Scientist: My target is MtrR, a bacterial transcriptional regulator: MLLPMNTETQHRKKDPIRLYQQLLESAAMIAGRDGIAALSLNAVAREAGVSKGGLLHHFPNKQALIYALFARLLAIMEEAIAALMQKDNISYGRFTRAYVNYLSALTDTQESRQLMVLSLAMPDEPVLRKCWRDWMLGHLANGDELDNSPTGTLVRYTADGIWLSELTEGITMSPEHRQALVDSLNKMTLPA

My starting design is this nanobody: EVQLVESGGGLVQAGGSLRLFCAASGFTFRLHVMAWLRQAPGKRREWVADIFLAYITNYADSVKDRFTISRDNAKNTVSLQMNSLKPEDTAIYFCARPGDGLVIVGSRNPEVYAYWGQGTQVTVSS

Here is the predicted structure of the unmutated complex.
Amino acid sequence: MLLPMNTETQHRKKDPIRLYQQLLESAAMIAGRDGIAALSLNAVAREAGVSKGGLLHHFPNKQALIYALFARLLAIMEEAIAALMQKDNISYGRFTRAYVNYLSALTDTQESRQLMVLSLAMPDEPVLRKCWRDWMLGHLANGDELDNSPTGTLVRYTADGIWLSELTEGITMSPEHRQALVDSLNKMTLPA
Amino acid sequence: EVQLVESGGGLVQAGGSLRLFCAASGFTFRLHVMAWLRQAPGKRREWVADIFLAYITNYADSVKDRFTISRDNAKNTVSLQMNSLKPEDTAIYFCARPGDGLVIVGSRNPEVYAYWGQGTQVTVSS
């Protein structure tokens, strides 16, 4: 989650953090709404109501913008997962449980669509794939036996599958069936 | 508390090389953008390079292909390898990080950084 760095200053043009966030929020909106192919510096500047010169001060090209979008999304995900882990009193399988619960809460959200769009772009973006892998491996290196087990992998892949199927197919299980599946995944991460 | 401590500065002849280090503590290092900025005498602070997740790197045009930013997440350090140094590179070099909860990649605006080291002097003689 992004924190405001400053209240509106008396010099509105002197809040570079707010401008940066505004540009990224506009870019995320375009990407989630229209796909990565519709993303351009001109479109972002237009959406944000900012001059192209102002945008170029922060983002010299589309690649820089895509990297910043990915970094923003990954930071949001990390913060949410860390918060879930902090509230979880059971250390065994804690990361995997947080992952499941984070993804299951994303259904029908703008953030879920943005994650999908960037995930679909990753096959053509080796740097983003390595960043995602390093993020996951970082958690697994600090994770426990469950997180690093075939069961942990199964649970996380199933959570990925539920998330992707709901976004791509438009078909959902009944709320009761879906909750039972999520409950089963969580139960698989608990000590025997 | 966030702490950043630079080292490795010194006097070097033009055309030479120098490697700067920044030791970081007080936060989850591997998940934060780290940056190098510099301040030449009488000038404003200028962004030099940044790095996110070891692979997403950006450089100012004036240092591109001469400087390399890297990080060691096991040791919580970020480094700046500076090759083919010019007198224009003379400055105090600062290690910096954006404010809490912010991921800022590729921004040329120095005002986005909230945490700073004390800096290390680099002097390039002609």

With each chain numbered sequentially, how does it sit?

Colleague: Its CDR3 lies against target P16, I17, Y20 and H58 and reaches A71 and A75. CDR2 covers a helical patch including target Y67, A71, L74 and C131, while CDR1 meets target E78 and G138. All the structures and outcomes here are computed predictions about the interface, not measurements.

Scientist: Would ordering G to P at position 106 with N to D at position 109 give me a better binder?

Colleague: No, a worse one is predicted. In the parent, meaning the best design so far, binder G106 grazes target H58 and binder N109 rests on target P16. The mutant cannot be placed reliably, so contacts cannot tell us which mutation is responsible.

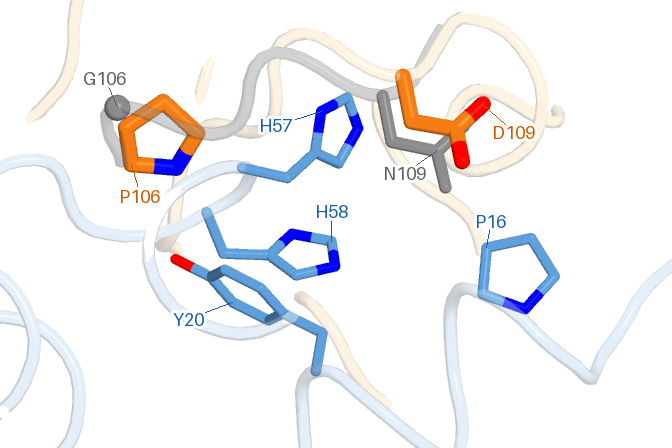
Binder positions 106 (G to P) and 109 (N to D), old side chains gray and new orange, with target P16, Y20, H57 and H58 in blue. Throughout, dashed lines are the polar contacts of just the one model drawn; the text goes by what most predictions agree on, which may be fewer bonds.

Scientist: Does F to Y at position 52 undermine what the parent does well?

Colleague: Yes, it is predicted to. This CDR2 phenylalanine leans on target A71, whereas the tyrosine mutant has no dependable pose. The added hydroxyl may suit that nonpolar spot poorly.

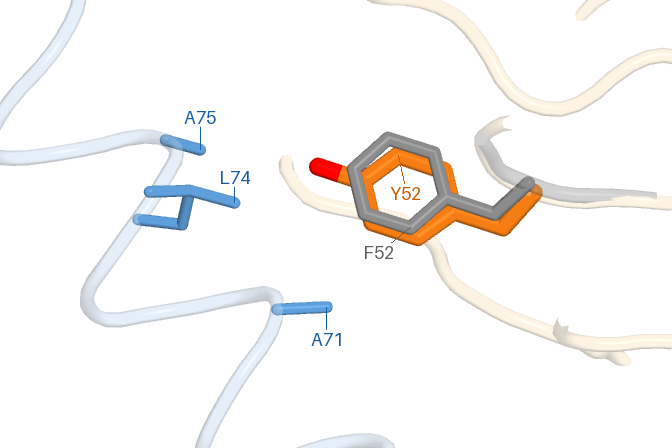
F to Y at position 52, with target A71, L74 and A75.

Scientist: What is your verdict on H to S at position 32: help, hindrance or neither?

Colleague: A predicted help, so this becomes the parent. Neither residue at this CDR1 position keeps steady contact with MtrR, but binder I56 now reaches target F70. The smaller side chain may let neighbouring loops settle differently.

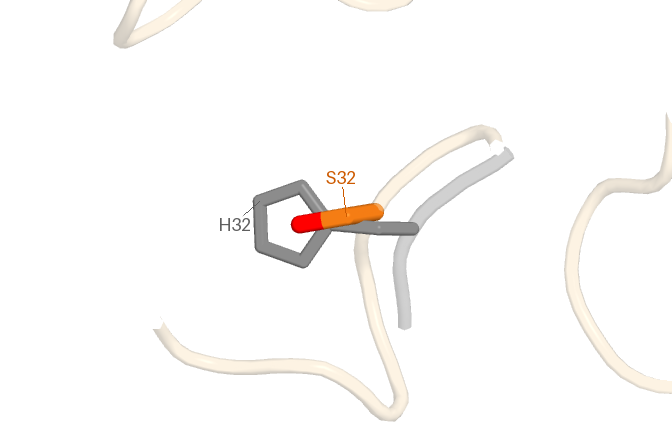
H to S at position 32, with no target residue near enough to draw.

Scientist: How would you categorise L to G at position 53 with E to R at position 111?

Colleague: As affinity-enhancing in the prediction, and both carry forward. In CDR2, glycine gives up leucine's contact with target C131. In CDR3, arginine stays against target P16 but loses glutamate's salt bridge to target K13. Meanwhile, binder R30 gains a salt bridge to target E78, and binder F52 meets target L74. Those gains may outweigh the losses, though neither mutation can be credited alone.

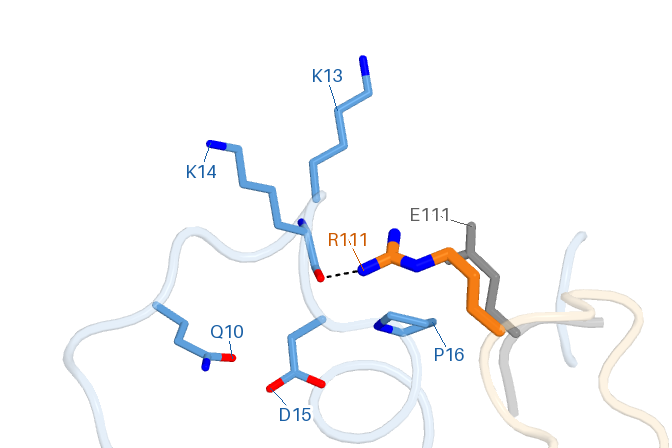
E to R at position 111, with target K13, K14, D15 and P16.

Scientist: Would I get a better binder from F to W at position 52 with R to L at position 111?

Colleague: No, expect a worse one. Tryptophan keeps target A71 and L74 and adds F70 and C131, while leucine touches target P16 as arginine does. The wider contact doesn't explain the decline; ring bulk or the lost charge might.

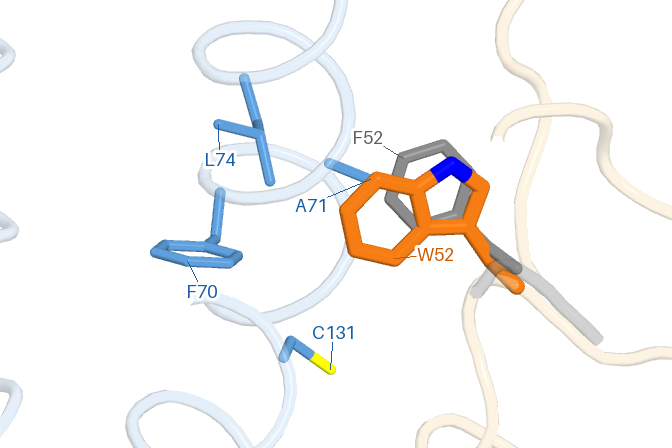
F to W at position 52, with target F70, A71, L74 and C131.

Scientist: Does R to Y at position 108 with R to V at position 111 undermine the parent?

Colleague: Yes, in the model it does. Tyrosine still lies against target H57, but a different hydrogen bond replaces the backbone-to-backbone one. Valine keeps target P16. Binder S107 and V112 lose their packing against target H58 and P16 respectively, suggesting that CDR3 shifts.

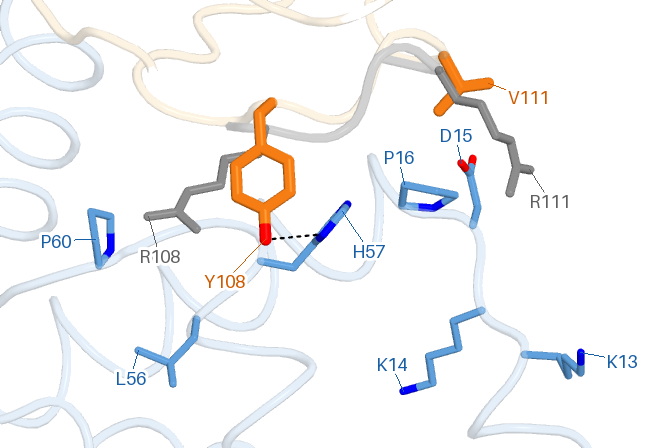
R to Y at position 108 and R to V at position 111, with target P16, H57 and P60.

Scientist: Is V to Q at position 103 with S to K at position 107 a help or a hindrance?

Colleague: A large predicted hindrance. The parent's V103 nestles against target A71 and A75, and its S107 touches target Y20 and hydrogen-bonds to H58. The mutant has no trustworthy placement. Long polar side chains may fit these sites badly, but either mutation could be responsible.

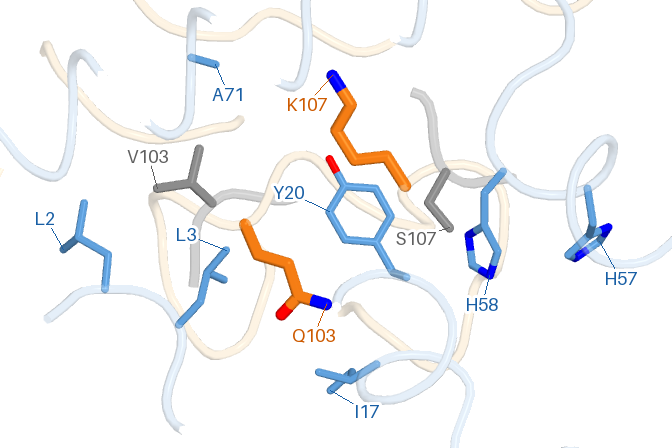
V to Q at position 103 and S to K at position 107, laid onto the parent's pose, with target Y20, H58 and A71.

Scientist: Categorise V to L at position 112 for me.

Colleague: Affinity-reducing, as computed. Both side chains touch target P16 and I17, but binder I104 loses target I17, binder S107 loses its packing against target H58, and binder R108 loses its backbone bond to target H57. The longer leucine may displace the loop.

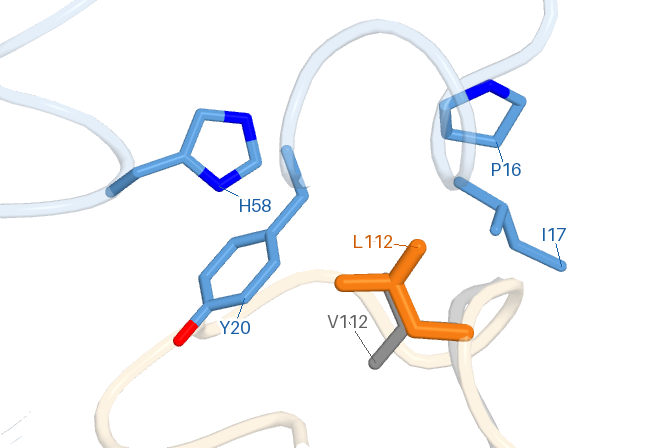
V to L at position 112, with target P16, I17, Y20 and H58.

Scientist: Would ordering Y to M at position 55 with I to V at position 56 improve my binder?

Colleague: No, it is predicted to be far worse. Tyrosine spans target K130, C131 and D134, while methionine reaches only K130. Valine keeps target Y67 and C131 but lacks isoleucine's contact with F70. Together they seem to leave the CDR2 patch underfilled.

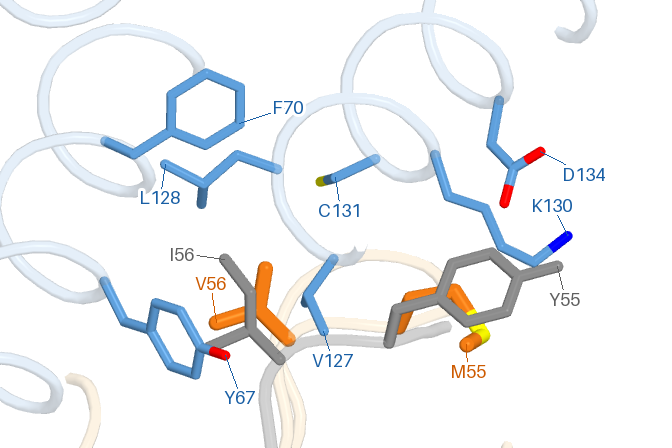
Y to M at position 55 and I to V at position 56, with target Y67, F70, K130, C131 and D134.

Scientist: Does L to I at position 102 with V to L at position 112 undercut the parent?

Colleague: Yes, by prediction. Position 102 still meets target I17, and position 112 target P16 and I17. The same neighbouring contacts disappear as with leucine at 112 alone, so that mutation probably accounts for the decline.

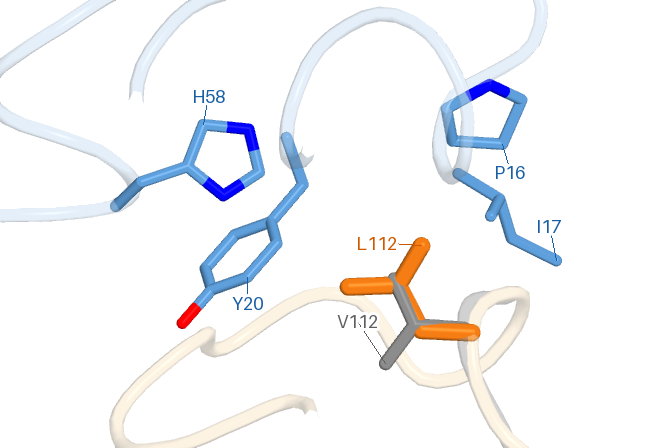
V to L at position 112 in the double mutant, with target P16, I17, Y20 and H58.

Scientist: Could you give me your verdict on G to A at position 106?

Colleague: A large hindrance to predicted binding. Either residue only brushes target H58, yet binder Y55 loses target C131 and binder R108 no longer nestles against target H57. Glycine allows backbone angles that other residues resist, and CDR3 may need them here.

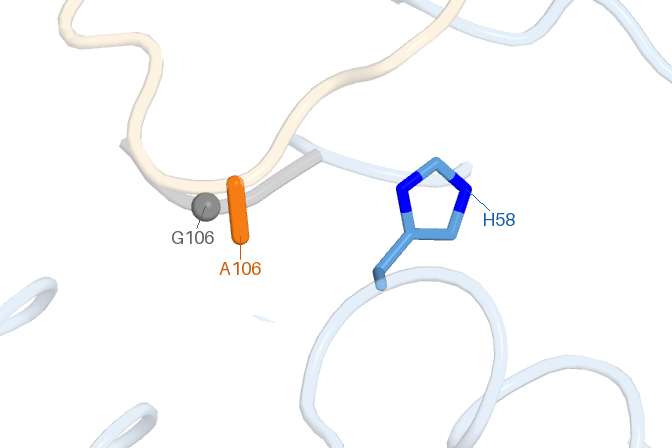
G to A at position 106, with target H58.

Scientist: Which category fits S to A at position 107 with N to D at position 109?

Colleague: Affinity-enhancing, as modelled, making this the parent. Alanine keeps target Y20 and, lacking serine's hydroxyl, hydrogen-bonds to target H58 through its backbone. Aspartate keeps target P16 and adds a hydrogen bond to H57. Binder I56 loses target F70, and binder R108 its backbone bond to target H57. The mutations' contributions cannot be separated, but aspartate's presence here suggests proline was the trouble in the earlier pairing.

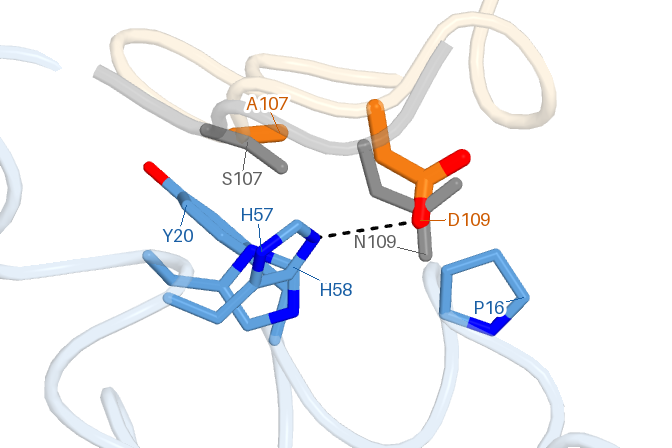
S to A at position 107 and N to D at position 109, with target P16, Y20, H57 and H58.

Scientist: Would R to Y at position 111 with V to Y at position 112 make a better binder?

Colleague: No, a far worse one is expected. Position 111 adds target I17 to P16. Position 112 keeps both, reaches target Y20 and H58, and hydrogen-bonds to H58 and the P16 backbone. However, binder A107 loses target Y20 and H58, and binder V105 loses target A68. The rings may gain their contacts by crowding out the rest of the loop.

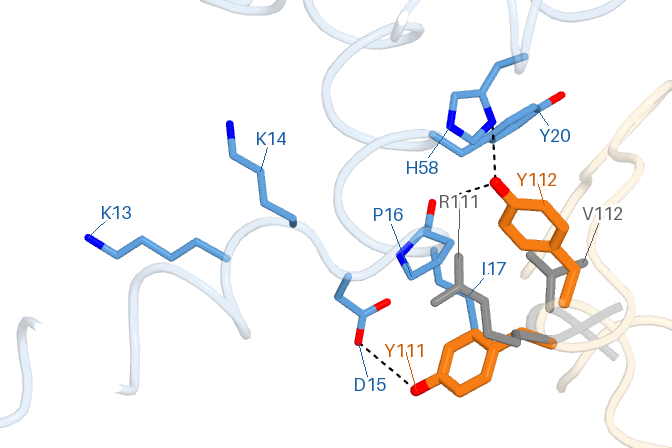
R to Y at position 111 and V to Y at position 112, with target P16, I17, Y20 and H58.

Scientist: Does I to L at position 56 undermine the parent?

Colleague: Yes, it weakens predicted binding. Leucine keeps target Y67 but trades C131 for V127. The side chains are the same size, so branching appears to matter.

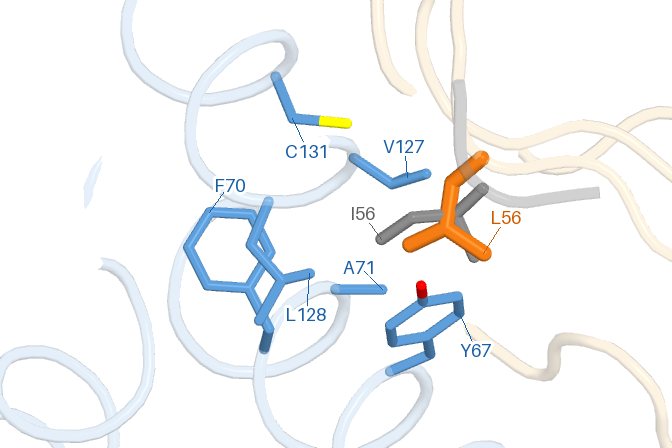
I to L at position 56, with target Y67, V127 and C131.

Scientist: And I to L at position 104: help, hindrance or neither?

Colleague: Neither, really, in the prediction, so the parent stays. Both residues lie against target I17 and Y20. Hydrogen bonds appear from binder Y55 to target D134 and from binder R108 to the target H57 backbone, without a clear net benefit.

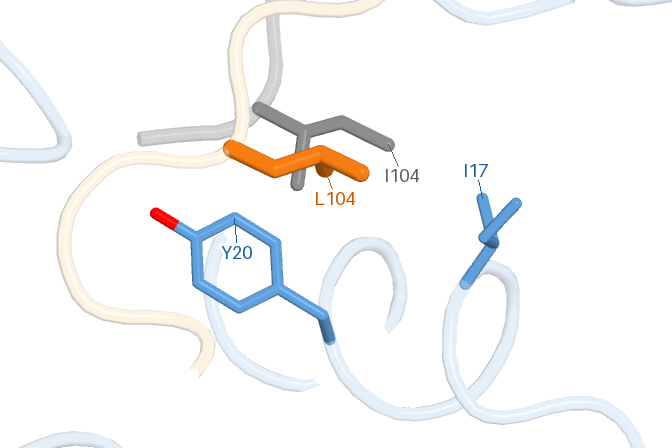
I to L at position 104, with target I17 and Y20.

Scientist: Which design ranks best overall?

Colleague: The one carrying S32, G53, A107, D109 and R111. It ranks far above the start, with a confidently predicted interface: EVQLVESGGGLVQAGGSLRLFCAASGFTFRLSVMAWLRQAPGKRREWVADIFGAYITNYADSVKDRFTISRDNAKNTVSLQMNSLKPEDTAIYFCARPGDGLVIVGARDPRVYAYWGQGTQVTVSS

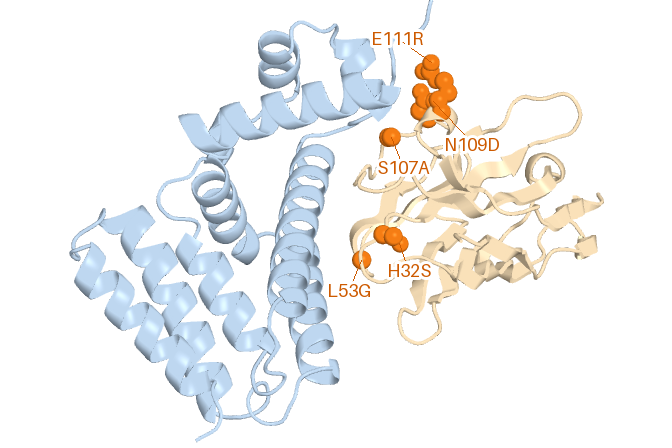
The final complex, target pale blue and binder pale orange, with side chains that differ from the start as orange spheres.

Scientist: So what does MtrR want from a binder?

Colleague: The predictions favour closely fitted, largely nonpolar contacts. In CDR2, that means F52 against target A71 and L74, aromatic Y55 across target K130, C131 and D134, and beta-branched I56 against target Y67 and C131. CDR1 adds a salt bridge from R30 to target E78.

In CDR3, they favour compact V103 against the target's alanines, isoleucine or leucine at 104 against target I17 and Y20, glycine at 106, and valine at 112 against target P16 and I17. Small A107 and acidic D109 do well together, hydrogen-bonding to target H58 and H57 respectively.

They argue against replacing binder G106, adding a hydroxyl to binder F52 or enlarging binder V112. Extra contacts from a bulky side chain are a poor trade when its neighbours lose theirs.